# Fitting a minibinder to a Bacillaceae general stress protein

The surface this binder covers, on a general stress protein from Bacillaceae, is a patchwork of loops and helices. It offers a tryptophan beside a histidine, a nonpolar run of cysteine, proline and valine, and a polar region with serines and an arginine. The 86-residue binder meets it mainly with its second and third helices.

Target sequence: MKQIHSIEEFNSILEEKSPAFLLKHSTTCPVSQAAYEEYESFTSSNSSVPAYFLTVQDARPVSNHVAEEYHIKHESPQAILFLNKDVVWHASHWKITEDSLAKAVSENS

Starting binder: SYRMRLYMEILIYVVERYPFDKDLVGSFYYLKEEYEKVVNPDSEASEEDVRQVEIQGKRMATYMLNQLSGAGDERVKLFRRIIFSQ

Computed backbone of the complex, before any changes:
């Protein structure tokens, strides 16, 4: 999975990739660390959907842009699945698991 | 459960009195909202939600108390003793 740092990178991903995952991660939150580990485990064994992440400490403007543009309440941790430039699934906190990520792909691809 | 209430009491106390990172505070308020659903007898909280509120409550309380290891607050010292057996 690849870290993004800017709105331009985010927009390029949505132009070039469908479907695609984004994780909003907080480096100061133990709940977010647990979700990050689930996300990394799933995406490393499931390469069919490109996976990206941001840290809210590094990329707050990107995090805010996603919440505003797609009308999704900001959470960290938060995982989002995009398909054709639209949000088709999202989950936050302990709802982010290998199983929920797998279901999101299965039900939306 | 008794432990779930203890963790929530700890978290409410320290969040009101000490500065923490705003994303961590946001996660606390998510946890508090889930806790309120779990303890509400009219709510249909799942068994997994109950389990996660306790697990994540302990995890977050432990993390926040570790950030306050040098605090002179007597109640923080008590909470640390309870959580860390020290």
């Amino acid at each position: 999975m690849k870290q993004i740092h800017s709105i331009e990178e985010f927009n390029s991903i949505l132009e070039e990739k469908s479907p695609a995952f984004l994780l909003k991660h907080s480096t100061t939150c133990p709940v977010s660390q647990a979700a990050y580990e689930e996300y990394e485990s799933f995406t490393s064994s499931n390469s069919s959907v490109p996976a990206y992440f941001l840290t809210v400490q590094d990329a707050r403007p990107v995090s805010n842009h996603v919440a505003e543009e797609y009308h999704i309440k900001h959470e960290s941790p938060q995982a989002i699945l995009f398909l054709n430039k639209d949000v088709v699934w999202h989950a936050s906190h302990w709802k982010i698991t290998e199983d929920s990520l797998a279901k999101a792909v299965s039900e939306n691809s | 459960s008794y432990r779930m209430r203890l963790y929530m009491e700890i978290l409410i106390y320290v969040v009101e009195r000490y500065p923490f990172d705003k994303d961590l505070v946001g996660s606390f308020y998510y946890l508090k909202e889930e806790y309120e659903k779990v303890v509400n007898p009219d709510s249909e909280a799942s068994e997994e939600d109950v389990r996660q509120v306790e697990i994540q409550g302990k995890r977050m309380a432990t993390y926040m108390l570790n950030q306050l290891s040098g605090a002179g607050d007597e109640r923080v010292k008590l909470f640390r003793r309870i959580i860390f057996s020290q």

All structures and binding effects here come from computation, not measurement. Each mutant is compared with the baseline, the best design so far.

## Where helices 2 and 3 meet the target

Where binder leucine 24 is changed to alanine, predicted affinity slips. Leu24, on helix 2, rests against the target's Cys29, and a methyl group is probably too short to replace it. The mutant cannot be placed reliably on the target, so its new contacts are unknown.

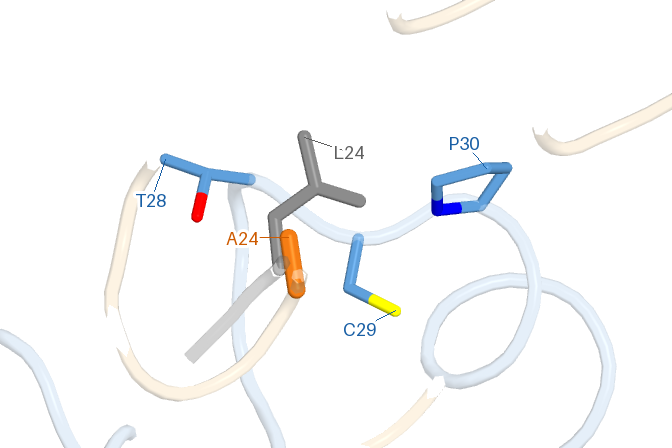
Leucine 24 to alanine near target Thr28, Cys29 and Pro30, with the old side chain gray, the new one orange and target residues blue. Throughout, dashed lines are the polar contacts of just the one model drawn; the discussion ignores those that don't recur across predictions.

With glutamine 52 to lysine, predicted binding comes out far weaker than the baseline's. Gln52, on helix 3, lies against the target's Trp94, while the lysine version finds no dependable fit. A charged tip may suit this spot less well than a neutral amide.

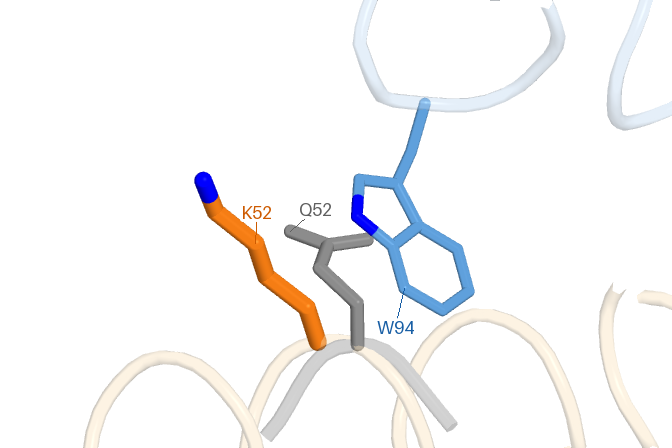
Glutamine 52 to lysine beside target Trp94.

With aspartate 21 to phenylalanine and aspartate 23 to leucine in place, modelled binding is far weaker. The binder's loop residue Asp21 hydrogen-bonds to target Thr28, and its Asp23, on helix 2, touches target Val56 and forms a salt bridge with Arg60. Neither greasy replacement can make those polar bonds, but the new arrangement is uncertain and the blame cannot be divided.

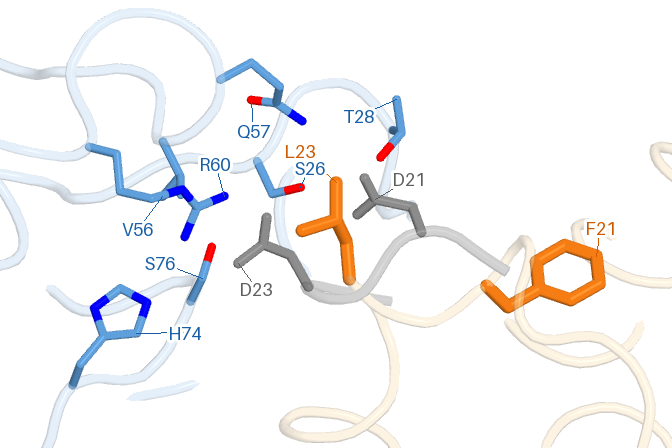
Aspartate 21 to phenylalanine and aspartate 23 to leucine near target Thr28, Val56 and Arg60.

Next is tyrosine 30 to threonine, and predicted affinity worsens. The Tyr30 ring extends from helix 2 to the target's His93 and Trp94. Threonine probably cannot cover the same area, and no clear binding geometry emerges.

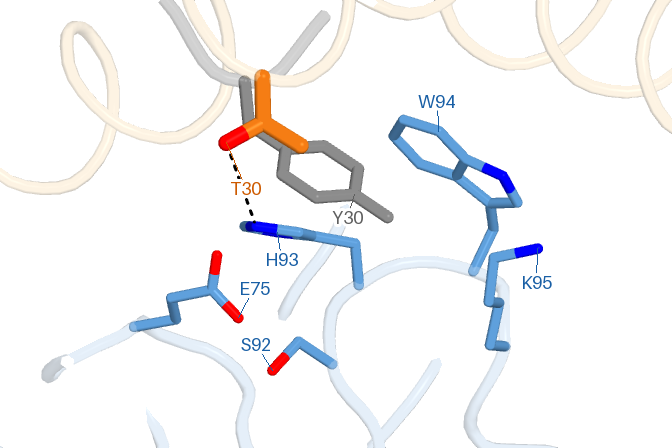
Tyrosine 30 to threonine near target His93 and Trp94.

The aspartate 23 to serine mutant shows essentially no change in computed affinity. Serine gives up target Val56 and Arg60, instead hydrogen-bonding to Ser26 and Ser76 and touching Cys29. Among other shifts, binder Glu34 gains a salt bridge to target Lys95, and binder Lys22 no longer sits near the like-charged Arg60. The trades appear to cancel, and the baseline keeps aspartate.

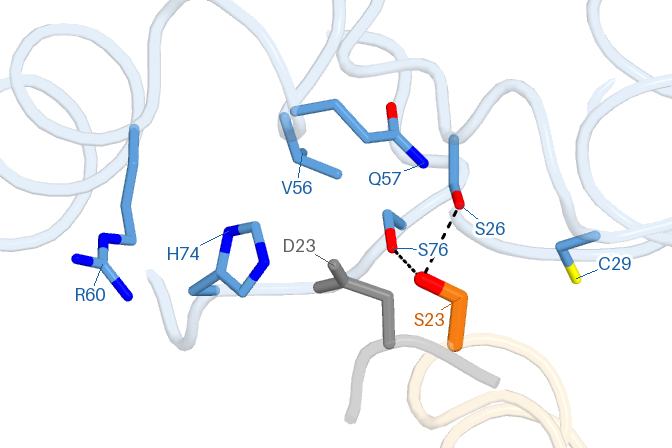
Aspartate 23 to serine among target Ser26, Cys29, Arg60 and Ser76.

Where aspartate 49 becomes alanine and tyrosine 63 becomes lysine, predicted affinity drops sharply. Both sit on helix 3, where Asp49 pairs with the target's Lys95 and Tyr63 leans on its Pro30. Losing the charge pair, the ring or both could be responsible, and there is no trustworthy model of the complex to consult.

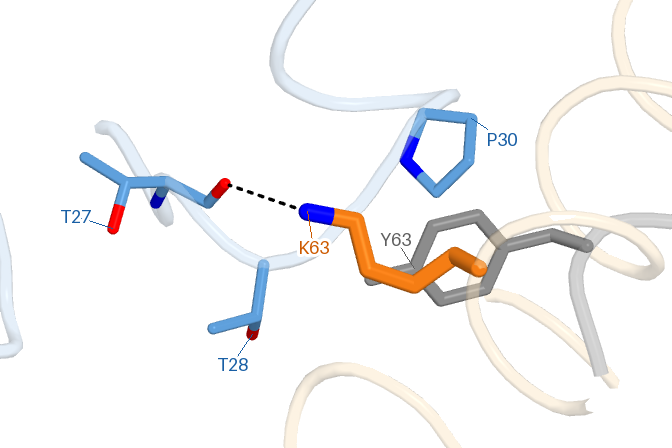
Tyrosine 63 to lysine near target Thr27, Thr28 and Pro30.

With tyrosine 30 to arginine, computed binding comes out weaker, and the binder's placement is unresolved. Arginine has the length that threonine lacks, which suggests that reach alone cannot replace tyrosine's fit against target His93 and Trp94.

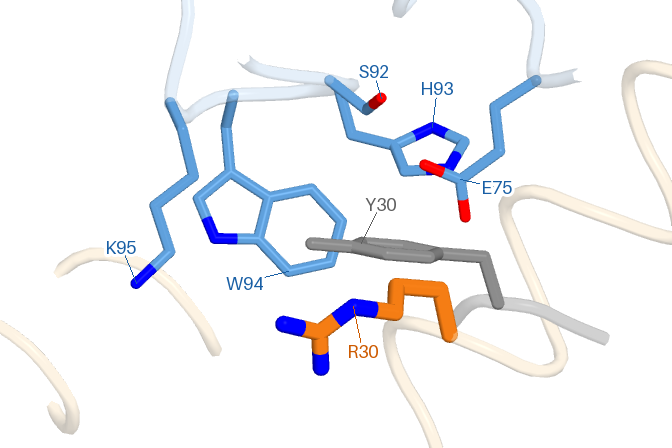
Tyrosine 30 to arginine near target Glu75, His93 and Trp94.

With aspartate 23 to asparagine in place, binding is predicted to be far weaker, with no settled orientation. Asparagine keeps aspartate's shape but loses the charge that pairs with target Arg60. Charge cannot be the whole story, since neutral serine is tolerated. Perhaps the bulkier amide cannot adopt serine's alternative hydrogen bonds.

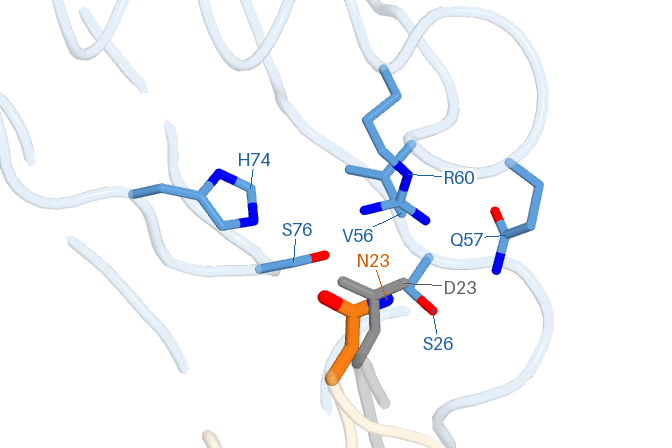
Aspartate 23 to asparagine near target Ser26, Val56, Arg60 and Ser76.

## Around the target's Val31 and Trp94

For serine 27 to threonine, predicted affinity improves. Ser27, on helix 2, hydrogen-bonds to target His93. Threonine instead nestles against Cys29, Val31 and His93 and bonds to the backbone of Ser76, so its extra methyl plausibly fills nonpolar space while its hydroxyl stays paired.

Elsewhere, binder Met60 reaches target Pro30 and Val31, and binder Asp23 bonds to Ser76, though binder Asp49 loses its salt bridge to Lys95. Thr27 joins the baseline.

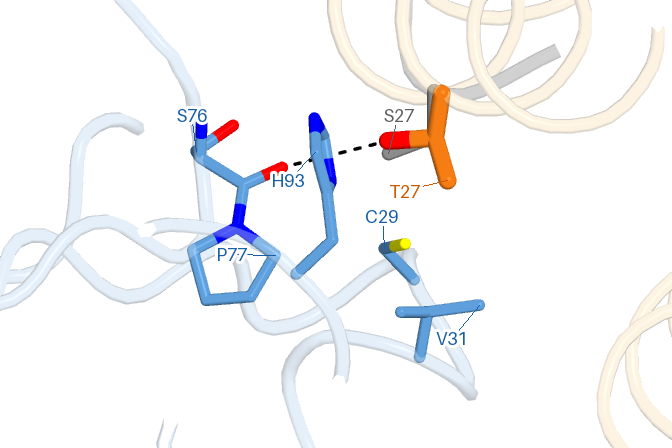
Serine 27 to threonine among target Cys29, Val31, Ser76 and His93.

Glutamine 52 to glutamate brings a loss in computed affinity. Both side chains lie against target Trp94, so the contacts do not explain the difference. A negative charge may be unwelcome beside the electron-rich indole ring.

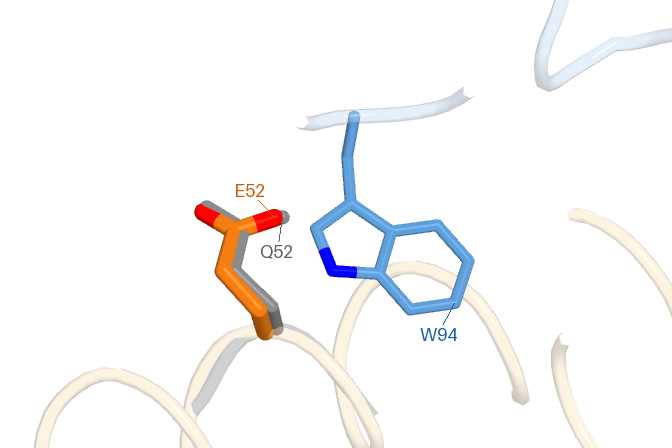
Glutamine 52 to glutamate beside target Trp94.

Where glutamine 52 is changed to tyrosine, predicted affinity falls steeply, and no convincing complex results. The large ring may not fit where glutamine meets target Trp94. Taken with lysine and glutamate, this suggests a position suited to a neutral side chain of moderate size.

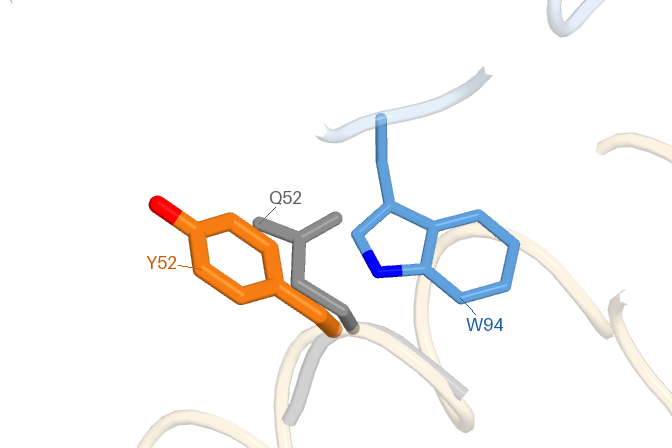
Glutamine 52 to tyrosine beside target Trp94.

## Along the binding face of helix 2

With aspartate 23 to glutamate, modelled binding comes out stronger than the baseline's. In that baseline, Asp23 pairs with target Arg60 and hydrogen-bonds to His74 and Ser76. Glutamate keeps all of this and also touches Ser26 and Val56, so its extra methylene seems to give a snugger fit. Binder Asp21 settles against target Thr28, while Thr27 loses touch with target His93. Glu23 is carried forward.

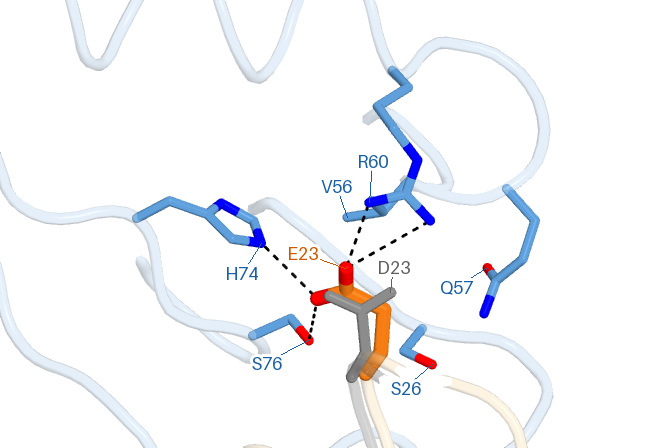
Aspartate 23 to glutamate among target Ser26, Val56, Arg60, His74 and Ser76.

With tyrosine 30 to phenylalanine and glutamate 34 to glutamine in place, predicted binding is far weaker. Like their predecessors, Phe30 meets target His93 and Trp94, and Gln34 meets Trp94, so the contacts leave the loss unexplained. The missing hydroxyl, the missing charge or both may matter.

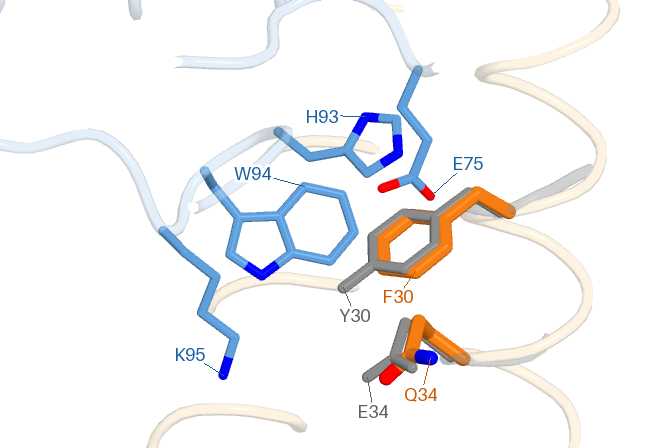
Tyrosine 30 to phenylalanine and glutamate 34 to glutamine near target His93, Trp94 and Lys95.

Next come glutamate 23 to lysine and tyrosine 30 to aspartate, and computed affinity worsens greatly. The bound structure is uncertain, but lysine would bring a positive charge to a position that pairs with target Arg60, and aspartate removes the ring from beside His93 and Trp94. Either could be costly.

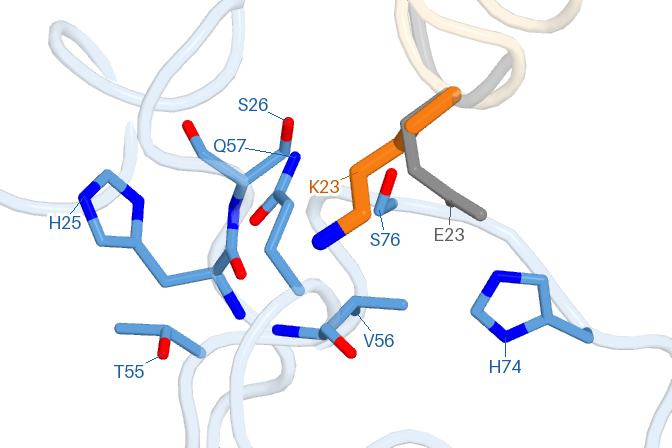
Glutamate 23 to lysine, overlaid on the earlier design's pose, near target Ser26, Val56, His74 and Ser76.

Combining glutamate 23 to leucine with threonine 27 to serine gives a large loss in predicted affinity and no well-defined fit. Leucine cannot make glutamate's polar bonds to target Arg60, His74 and Ser76. Serine lacks the methyl that seems to help threonine against Cys29 and Val31. This reverses an earlier gain, though each mutation's share here is unknown.

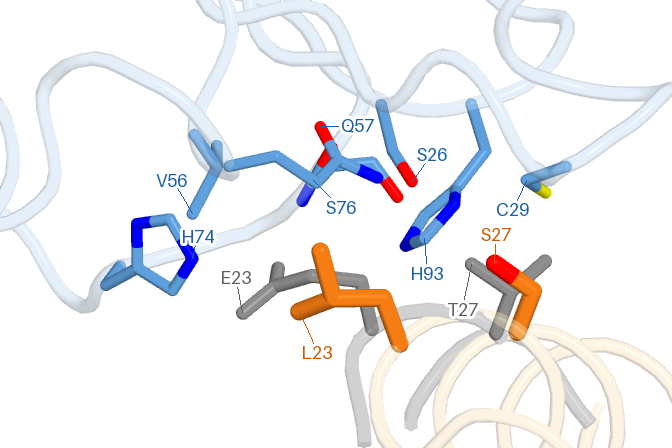
Glutamate 23 to leucine and threonine 27 to serine near target Cys29, Val56, Ser76 and His93.

## The rim and the neighboring helices

Where glutamate 33 is changed to arginine, predicted affinity is preserved. Glu33, on helix 2, has no lasting contact with the target, whereas arginine approaches the like-charged target Lys73. Binder Thr27 also regains target His93. Any repulsion appears mild or offset, and the baseline keeps glutamate.

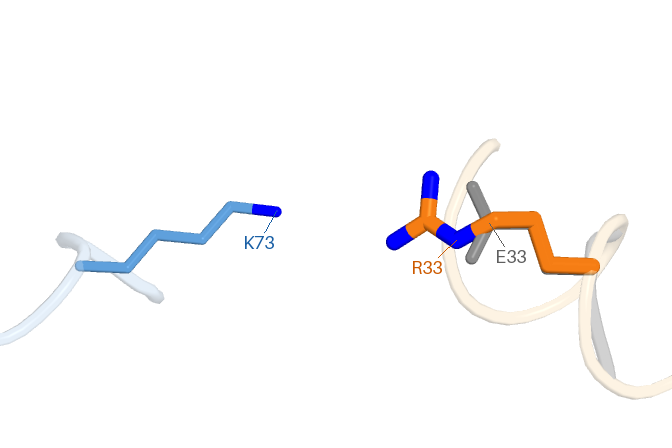
Glutamate 33 to arginine near target Lys73.

With tyrosine 29 to arginine and glutamine 56 to asparagine, computed binding comes out stronger. Position 29, on helix 2, makes no consistent target contact before or after. On helix 3, Gln56 touches target Trp94, while the shorter Asn56 touches both Trp94 and Val31. Binder Thr27 again meets target His93. A closer fit at position 56 is a plausible cause, but neither mutation is tested alone. Both enter the baseline.

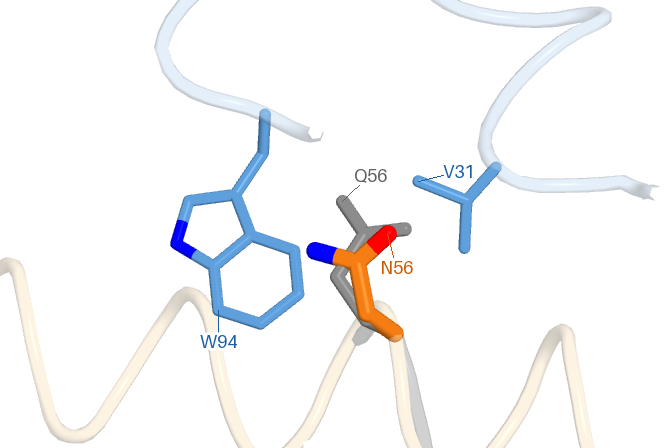
Glutamine 56 to asparagine beside target Val31 and Trp94.

With glutamate 33 to arginine and glutamate 74 to proline in place, predicted binding is about the same as the baseline's. Arg33 again goes from having no regular partner to sitting near target Lys73. Binder position 74, on helix 4, has no sustained contact in either form, which may explain its apparent tolerance. Neither mutation is kept.

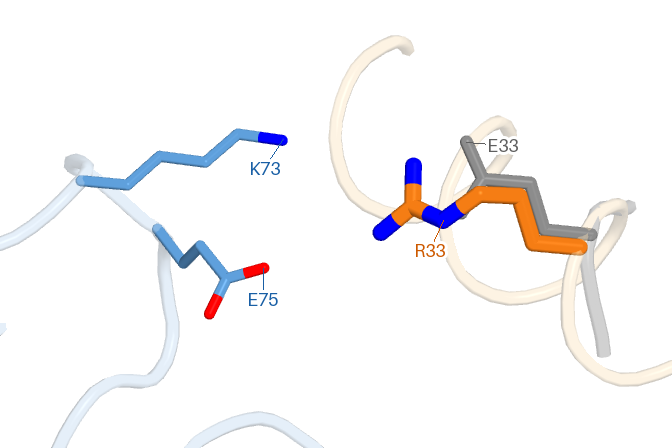
Glutamate 33 to arginine near target Lys73 and Glu75.

## The whole interface

The best design carries aspartate 23 to glutamate, serine 27 to threonine, tyrosine 29 to arginine and glutamine 56 to asparagine. It is predicted to bind far better than the start, and its interface is modelled with confidence.

Final binder: SYRMRLYMEILIYVVERYPFDKELVGTFRYLKEEYEKVVNPDSEASEEDVRQVEINGKRMATYMLNQLSGAGDERVKLFRRIIFSQ

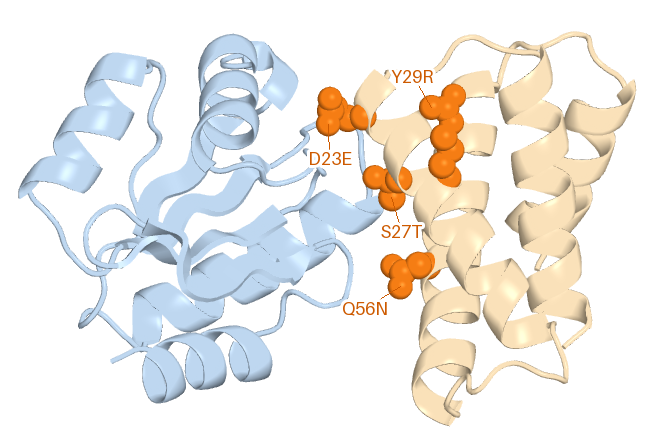
The final complex, with the target pale blue, the binder pale orange and side chains that differ from the start as orange spheres.

On helix 2, the predictions favor glutamate at binder position 23, where it pairs with target Arg60, hydrogen-bonds to His74 and Ser76, and reaches Ser26 and Val56. They favor leucine at 24 against target Cys29, and threonine at 27, which combines nonpolar contact at Cys29 and Val31 with a bond to the Ser76 backbone.

Around the target's Trp94, the favored binder residues are Tyr30, Leu31, Glu34 and the neutral amides Gln52 and Asn56, the last supported only together with Arg29. Binder Asp21, Arg59, Met60 and Tyr63 cover the target's stretch from Thr28 to Val31, though their individual contributions are untested.

The predictions argue against shrinking Leu24 to alanine, replacing Tyr30 with a small or charged residue, and putting a charge or a large ring at 52. At 23 they disfavor asparagine, as well as the combinations containing leucine or lysine. What this target appears to want is close packing that leaves the polar groups paired, down to the placement of a single carbon.